The binder covers a surface made of an exposed β-strand, the loops beside it and a short stretch of helix. This surface belongs to an Apple domain-containing protein from Scleractinia, the stony corals, and the binder is a 63-residue miniprotein.

Target sequence: MLWIFRYFLACVSFTNLVTAEDQCRIEINIRGMALKGFVFKRMTVTAPHNCDFLCEREISCQSYNFNRKEQICELNNRTKDARPENFRSDPAWFYIRRLNGRAPLGSIPELPARSCREIKASEGKDTVSNKYWLDPSGTGKAVLVYCDMNLEGKSSLRHR

Starting binder: MDKAEKLQAEFLEKLQELQANGASIEELRKLGDEYNAKGGNATPEEIDDKLIFRVKAPRPPKQ

Here is the predicted structure of the unmutated complex.
């Protein structure tokens, strides 16, 4: 039975399947870095793929830190993009972003954001304006807010 | 830290607190008015007897 890392298998299957080459992503892990302060679950595992599987089973999992030497898996409820100030050097660790089934930050009440800015940082240029769950105080009681993600002072000068 | 971002965070923290305590729509509108008077940009919208604020995501910092 072939064991398949999602990154690695997607790339291998891509080379066997004609049209998906542009969609293969090579953000598999970042050595020597970890996201600090957003771990919601920690356990011992034997390999990185076990940590990936555990993250995929958690609705709130956004990324994970893995320590190969200590065989520790830490599940994060943020990505490094959401909290770059917490993404720090830690030589024994690897950082891996969740690929499959990751809920956008703030899209569910189990995964509230601190602000509309955090959502935009987390999700990038494709972030849509919508209702989002925010918990700015970290109280566990989220509030539903409409985040307008469009920039003020539009640079659009096009005529139709 | 951006002053507009700090002001917005304070507004959202007070909003969360008021809603948790069962504040009326009138109380929530007053909070929004106070925020906007300080330079905030939150538009209240009533949907099904609930008040939802539309707020802006801040622009990315200039380099």
């Amino acid at each position: 039975m072939l064991w398949i890392f999602r990154y690695f298998l997607a790339c291998v299957s891509f080379t066997n399947l004609v049209t998906a080459e542009d969609q293969c992503r090579i953000e598999i892990n970042i050595r020597g870095m970890a996201l600090k302060g957003f771990v919601f679950k920690r356990m011992t595992v034997t390999a990185p793929h076990n940590c990936d599987f555990l993250c995929e089973r958690e609705i709130s999992c956004q990324s994970y830190n893995f320590n190969r030497k200590e065989q520790i898996c830490e599940l994060n409820n943020r990505t490094k993009d959401a909290r770059p100030e917490n993404f720090r050097s830690d030589p024994a660790w690897f950082y891996i972003r969740r690929l499959n089934g990751r809920a956008p930050l703030g899209s569910i009440p189990e995964l509230p954001a601190r602000s509309c800015r955090e959502i935009k940082a987390s999700e990038g240029k494709d972030t849509v304006s919508n209702k989002y769950w925010l918990d700015p105080s970290g109280t566990g009681k989220a509030v539903l807010v409409y985040c307008d993600m469009n920039l003020e002072g539009k640079s659009s000068l096009r005529h139709r | 830290m951006d002053k507009a971002e700090k002001l917005q965070a304070e507004f959202l923290e007070k909003l969360q607190e008021l809603q948790a305590n069962g504040a009326s729509i009138e109380e929530l509108r007053k909070l929004g008015d106070e925020y906007n008077a300080k330079g905030g940009n939150a538009t209240p919208e009533e949907i099904d007897d609930k008040l939802i604020f539309r707020v802006k995501a801040p622009r990315p910092p200039k380099q």

All structures and outcomes here are computed rather than measured, with each effect judged by comparing predicted interfaces.

In the starting complex, the binder's second strand and the following loop form backbone hydrogen bonds with target Y146 and D148. Its first helix lies across the target from P136 to V143, and both ends of its chain approach target R117. Throughout, residues numbered above 100 belong to the target and the rest to the binder. Each step mutates the best design so far, called the incumbent, and is compared with it.

## Step 1: V55R

V55, in the second strand, rests against target V145 and makes backbone hydrogen bonds with Y146 and D148. The prediction for V55R: a far worse binder. The variant has no reliable placement on the target, perhaps because a long, charged side chain fits poorly beside the nonpolar V145. The starting design remains the incumbent.

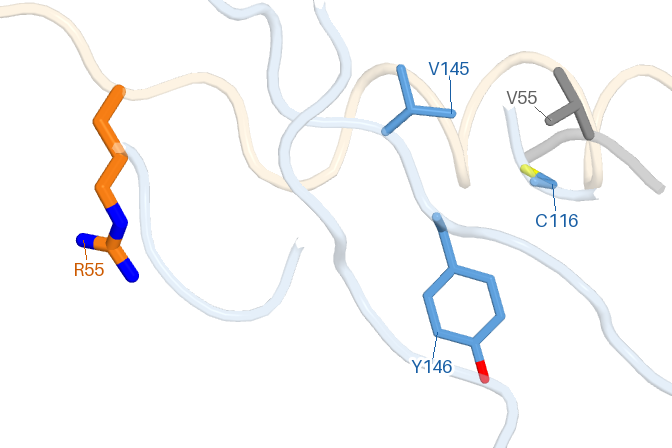
V55R laid onto the earlier pose, with the old side chain gray, the new one orange, and target C116, V145 and Y146 blue. The close-ups each come from a single predicted structure, whose polar contacts are dashed; the text goes by what most predictions agree on, which may be fewer bonds.

## Step 2: T43I

T43 lies in the first strand and has no steady contact with the target. With T43I, the modelled complex seems more tightly bound, and the variant becomes the incumbent. Isoleucine makes no steady contact either, so the interface does not explain the gain. It may help the binder's own sheet to pack.

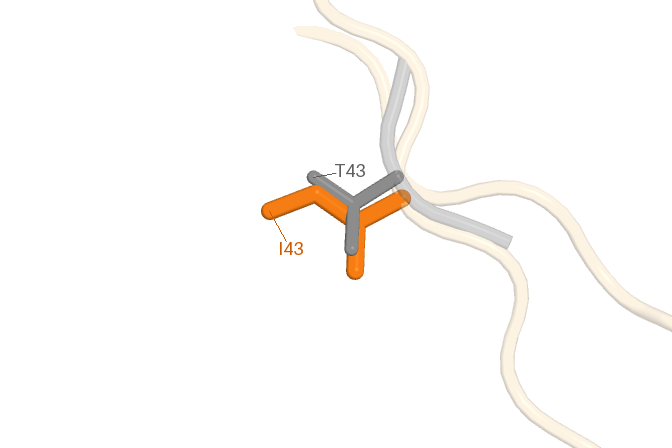
T43I, with no target residue near enough to draw.

## Step 3: R54K

R54, in the second strand, lies against target Y146. If the binder is edited by R54K, it is predicted to bind far less strongly. Lysine still touches Y146, but contacts shift along the first helix: L12 leaves V145, Q16 loses its hydrogen bond to D135, E13 moves from P136 to S137, and L15 meets V143. The loss may reflect this rearrangement more than the local chemistry. Arginine stays.

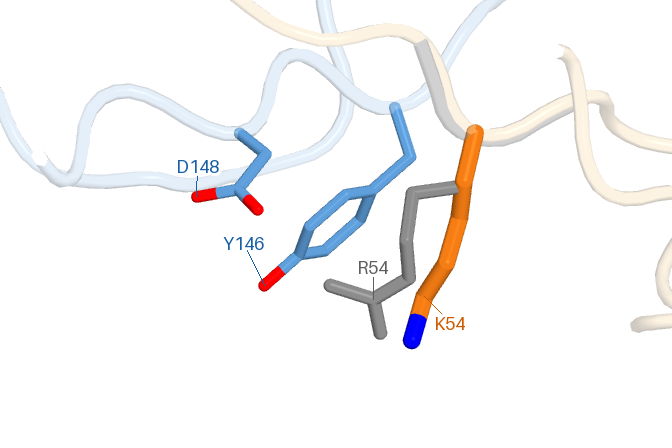
R54K beside target Y146 and D148.

## Step 4: Q16R, Q19L and K50D

In the first helix, Q16 hydrogen-bonds to target D135, S137 and T139 and to the backbone of S137 and K141, while Q19 touches V143. K50, in the second strand, has no steady partner. If we introduce Q16R, Q19L and K50D, we can expect much looser binding. No dependable complex emerges, and the set is discarded. Arginine may disrupt the hydrogen bonds at position 16, but the mutations cannot be judged separately.

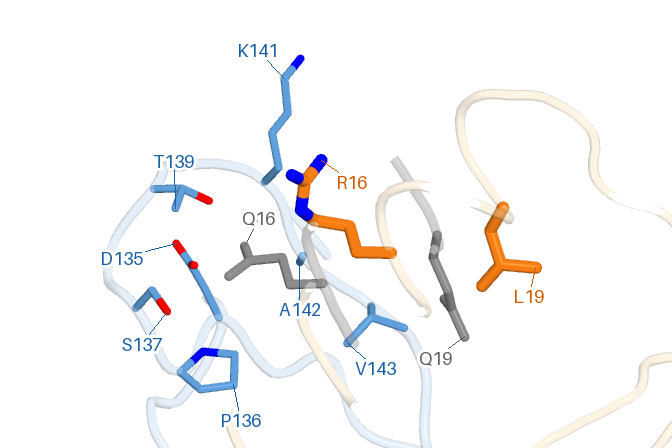
Q16R and Q19L with target D135, P136, S137, T139, K141, A142 and V143.

## Step 5: E5R, L15S and P58A

In the first helix, E5 forms a salt bridge with target R117, and L15 grazes V143 and V145. Loop residue P58 leans on R117. E5R, L15S and P58A together: a worse predicted binder, which is set aside.

The binder shifts, gaining contacts with P136, Y146 and K131 while L12, E13 and Q16 lose some of theirs. R5 lands near target R114, and S15 and A58 make only glancing contact. Trading a salt bridge for neighbouring positive charges is one plausible cost.

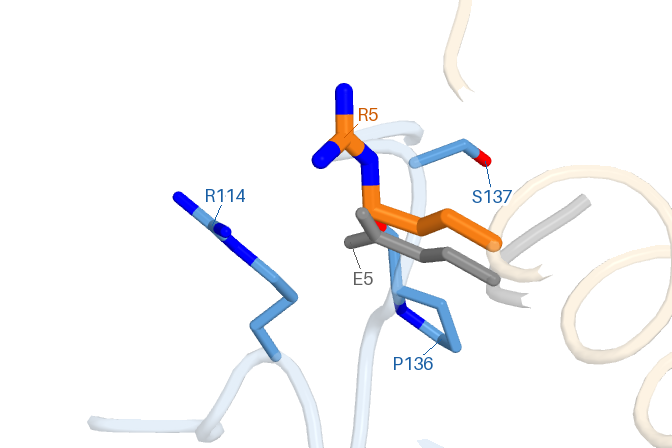
E5R near target R114, P136 and S137, with the old binder laid onto the new pose.

## Step 6: E13F, R54Y and P58E

E13 in the first helix touches target P136, R54 touches Y146, and P58 touches R117. With E13F, R54Y and P58E, the modelled complex seems far more loosely bound. Its arrangement is too uncertain to reveal new contacts or single out a cause. The incumbent stands.

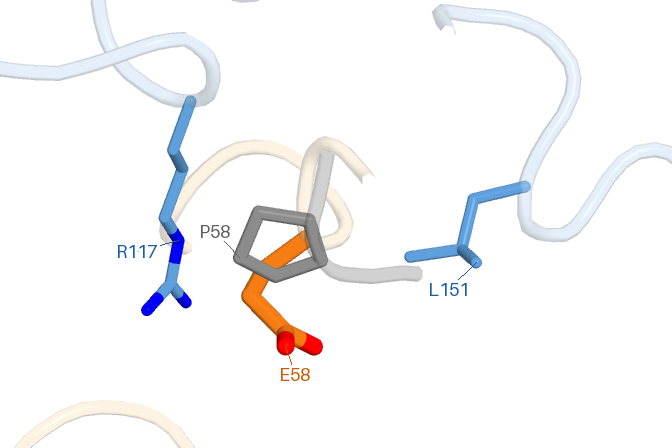
P58E with target R117 and L151.

## Step 7: Q19T

Q19 sits in the first helix against target V143. If the binder is edited by Q19T, it is expected to bind more strongly. Threonine keeps that contact and L15 now settles onto V143 too, although A57 loses touch with M149. The shorter, branched side chain may let the helix fit more closely around the nonpolar valine. Q19T joins T43I in the incumbent.

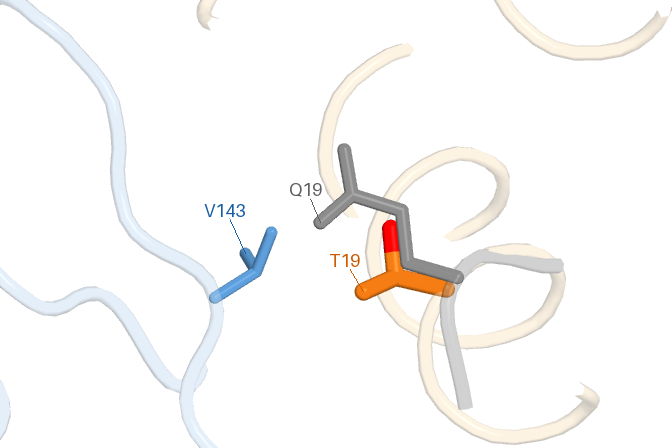
Q19T beside target V143.

## Step 8: R54K

R54 still lies against target Y146, now in a binder carrying T19. If we introduce R54K here, predicted binding holds about steady. Lysine preserves the contact with Y146, and nothing shifts elsewhere. The contrast with step 3 suggests that the cost of this mutation depends on the surrounding design. The incumbent keeps R54.

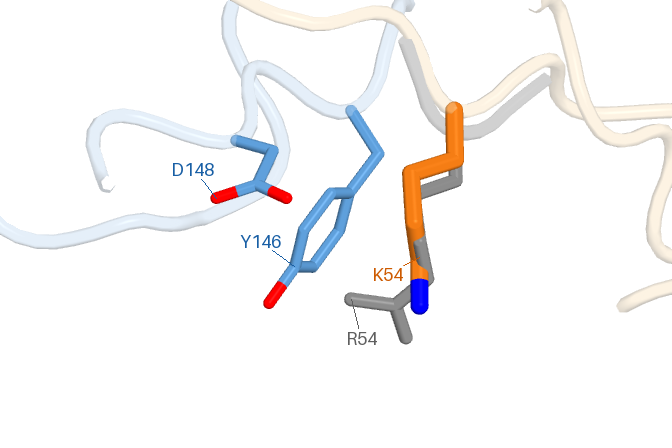
R54K with target Y146 and D148.

## Step 9: Q16M

Q16 hydrogen-bonds into the target loop from D135 to K141 and also touches P136 and V143. The computed result of Q16M: a far worse binder, with no trustworthy bound position. Methionine is similar in size to glutamine but lacks the amide that donates and accepts hydrogen bonds. This single mutation therefore suggests that filling the space is not enough, and Q16 is retained.

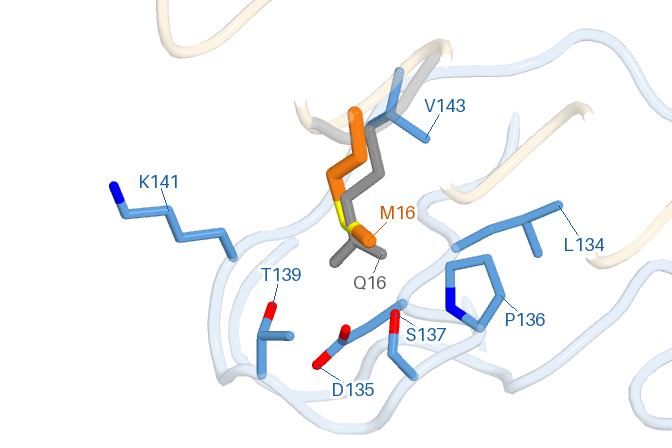
Q16M among target L134, D135, P136, S137, T139, K141 and V143.

## Step 10: E13I, E45I and I47E

E13 touches target P136, while E45 and I47, in the first strand, have no steady target contacts. With E13I, E45I and I47E, the predicted complex seems more tightly bound, and all three enter the incumbent.

I13 covers P136 and S137, E47 forms a salt bridge with K131, and I45 has no steady partner. In addition, I52 reaches K131 and R54 gains a salt bridge with D148. Nonpolar cover for the proline and better charge pairing may both help, but no mutation can take the credit alone.

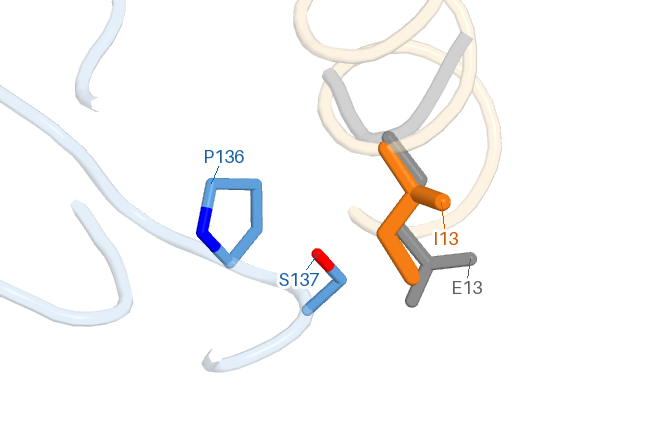
E13I beside target P136 and S137.

## Step 11: F53Y

F53, in the second strand, pairs with target Y146 through backbone hydrogen bonding. If the binder is edited by F53Y, it is predicted to bind about as strongly. The pairing persists, though L12 loses contact with L134. An interaction through the backbone is probably indifferent to an added ring hydroxyl. The mutation is not carried forward.

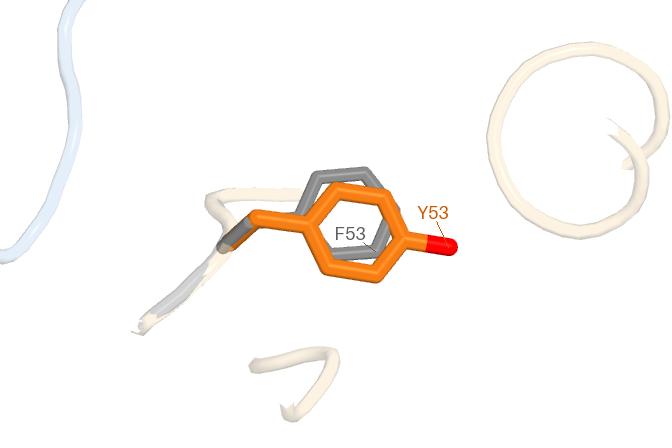
F53Y, with no target residue within drawing distance.

## Step 12: R54W

R54 now touches target Y146 and forms a salt bridge with D148. If we introduce R54W, the prediction shows looser binding. Tryptophan keeps the contact with Y146, and V55 gains one with V145, but the link from this side chain to D148 disappears. A bulky neutral ring seems a poor substitute beside the aspartate, so R54 stays.

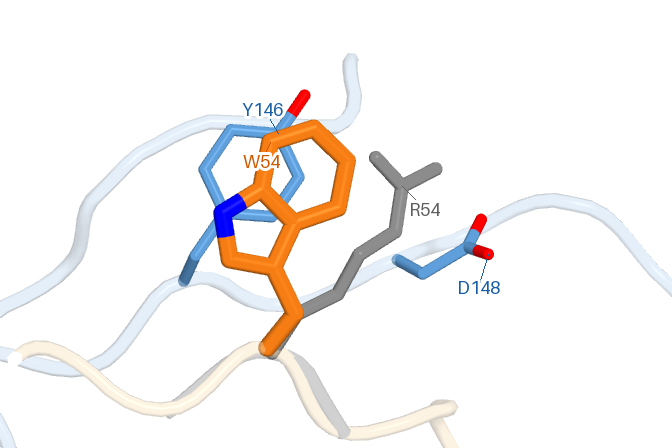
R54W beside target Y146 and D148.

## Step 13: V55F

In the incumbent, V55 holds target Y146 and D148 through backbone hydrogen bonds. V55F: a much worse binder in the prediction, and one that is dropped. Those bonds survive and the ring reaches C116 and V145, but L12 leaves V145, and Q16 loses its packing against D135 and its bond to the S137 backbone. The larger side chain may wedge the first helix out of position.

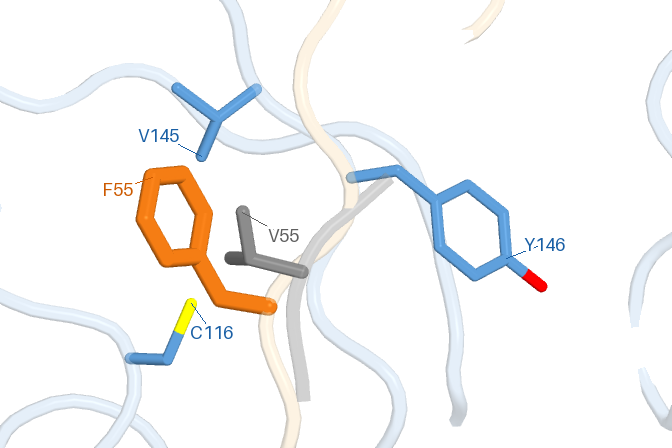
V55F with target C116, V145 and Y146.

## Step 14: P61E

P61, in the binder's tail, rests on target R117. With P61E, the modelled complex seems about as tightly bound. Glutamate finds no steady partner, despite a charge that could complement R117, so the proline's contact probably contributes little. The incumbent is unchanged.

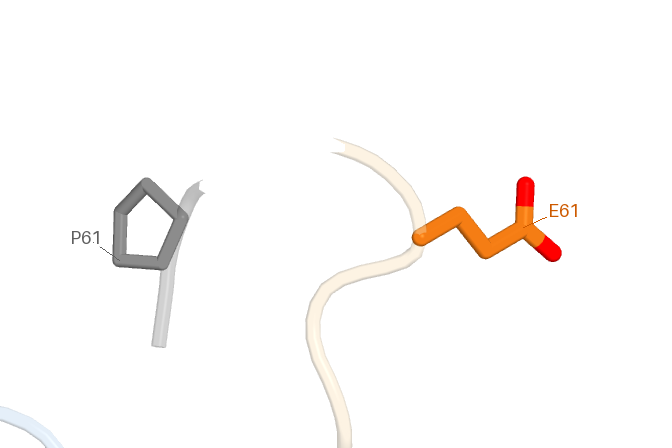
P61E, with the old binder laid onto the new pose and no target residue close enough to draw.

## Step 15: A57S

A57, just past the second strand, touches target C116 and M149 and bonds to the backbone of D148. If the binder is edited by A57S, it is expected to bind about as strongly. Serine gives up the packing but retains the backbone bond, which may be the more important interaction here. A57 is kept.

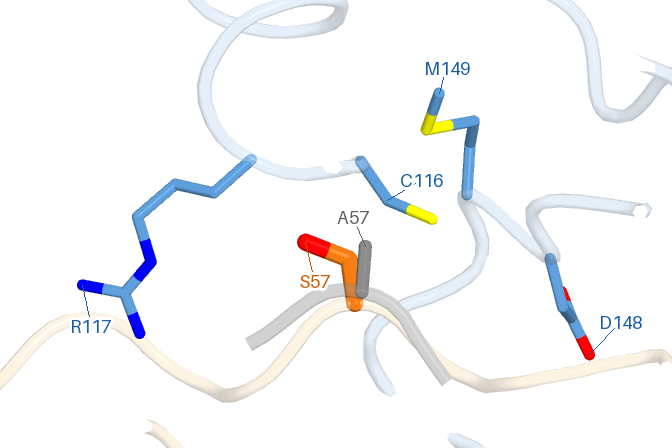
A57S among target C116, R117, D148 and M149.

## Step 16: Q16N, V55I and K56R

Q16 bonds into the target loop from D135 to K141, V55 pairs with Y146 and D148, and its strand neighbour K56 touches D148. If we introduce Q16N, V55I and K56R, we see looser predicted binding, and the set is rejected.

N16 keeps hydrogen bonds to D135 and the K141 backbone but misses S137 and T139. I55 adds contacts with C116 and V145, and R56 adds a salt bridge with D148, while L12, I13 and P61 lose contacts. The shorter amide or the extra bulk at position 55 may outweigh these additions.

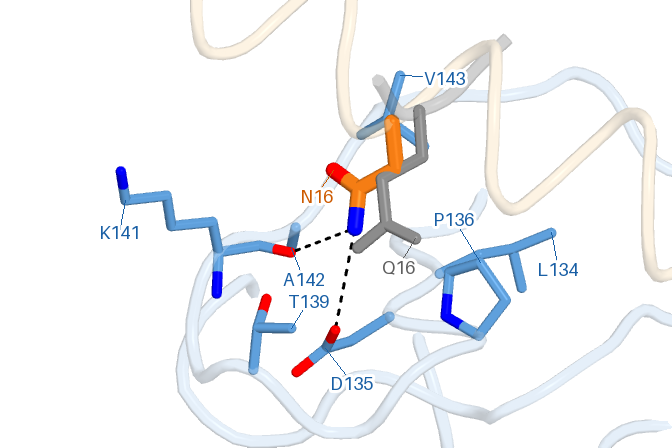
Q16N with target L134, D135, P136, T139, K141, A142 and V143.

## Step 17: A20Y, E47Q and V55N

A20 in the first helix touches target K141, E47 forms a salt bridge with K131, and V55 pairs with Y146 and D148. The prediction for A20Y, E47Q and V55N: a far worse binder, leaving the incumbent in place.

Y20 spreads over K141, A142 and V143 and bonds to the A142 backbone, but Q47 only brushes K131. N55 keeps the strand pairing and meets V145, while L15 and Q16 lose some packing. The missing salt bridge and a polar amide against valine are plausible costs, though the tyrosine could also contribute.

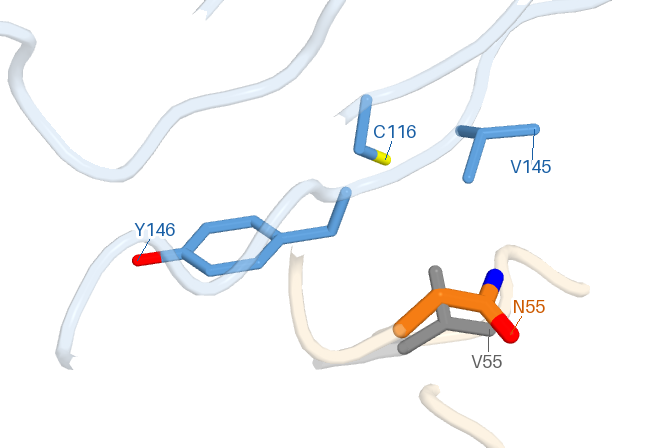
V55N beside target C116, V145 and Y146.

## Step 18: P58E

P58, in the loop after the second strand, leans on target R117. With P58E, the computed complex seems about as tightly bound. Glutamate forms a salt bridge with K120 instead, while K56 loses contact with D148 and P61 with R117. The gain and losses may roughly cancel, and the mutation is not adopted.

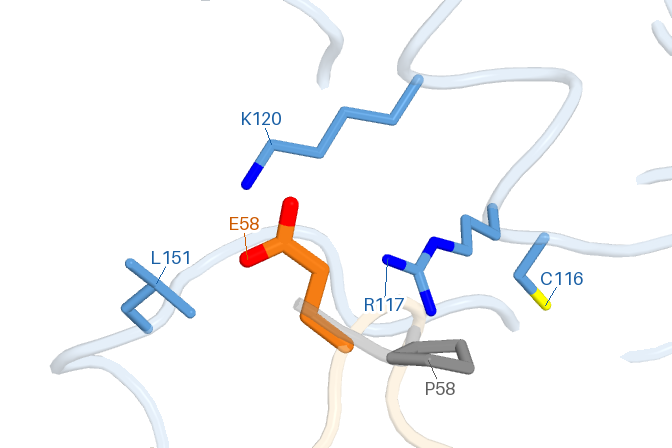
P58E with target C116, R117, K120 and L151.

## Step 19: L12R, I13V and R54K

L12, in the first helix, nestles among target L134, P136 and V145. I13 covers P136 and S137, and R54 engages Y146 and D148. If we introduce L12R, I13V and R54K, we can expect far looser binding. No credible complex is found, and the incumbent stays. Placing arginine in the leucine's nonpolar site is a likely cause, but it is not tested alone, and R54K has already proved costly in one background.

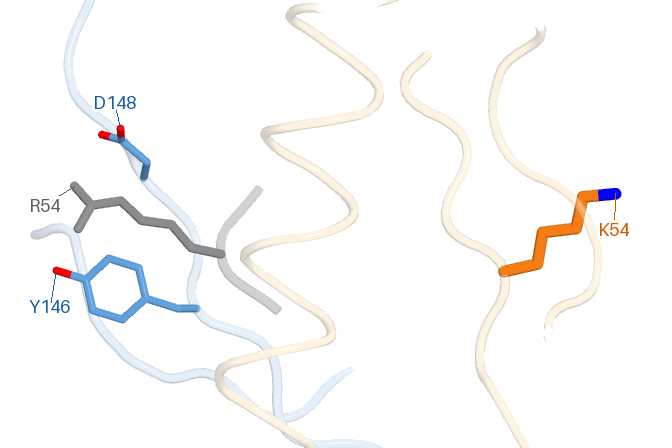
R54K near target Y146 and D148, with the variant laid onto the earlier pose.

## The resulting design

The best design overall is the one from step 10. It carries E13I, Q19T, T43I, E45I and I47E, and is predicted to bind far better than the starting design, with a confidently modelled interface.

Final binder: MDKAEKLQAEFLIKLQELTANGASIEELRKLGDEYNAKGGNAIPIEEDDKLIFRVKAPRPPKQ

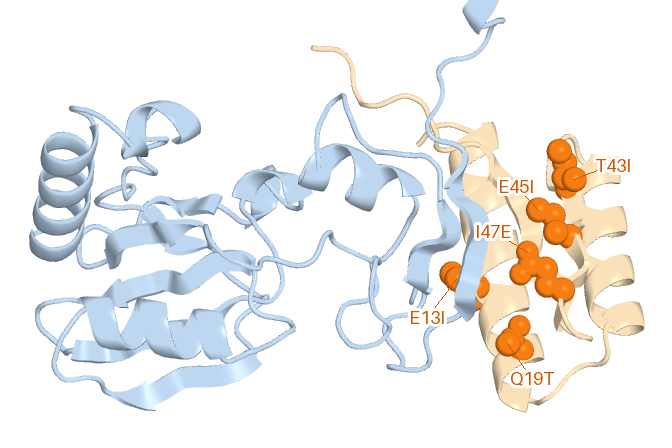
The whole final complex, with the target pale blue, the binder pale orange and the side chains that differ from the start as orange spheres.

## What the target asks of a binder

The predictions favor a strand paired with target Y146 and D148, alongside a helix that presents glutamine at position 16 to the loop containing D135, S137 and T139. Around that glutamine they favor nonpolar L12, I13 and L15 over target L134, P136, V143 and V145, with a compact threonine at position 19. In the strand, position 55 does best as valine. Arginine at 54 complements target D148 and glutamate at 47 complements K131, although E47, like I13, is supported only by combined mutations. Isoleucine at 43 is favored without any steady target contact.

Positions 53, 57, 58 and 61 tolerate the single substitutions tried, without predicted gain. The changes to avoid are replacing Q16, putting a large or charged side chain at 55, and exchanging R54 for an aromatic residue. With less certainty, the same applies to a polar residue at 55 and a positive charge at 5 or 12. In these models, extra contacts do not pay when they come at the expense of the helix's fit against the target loop.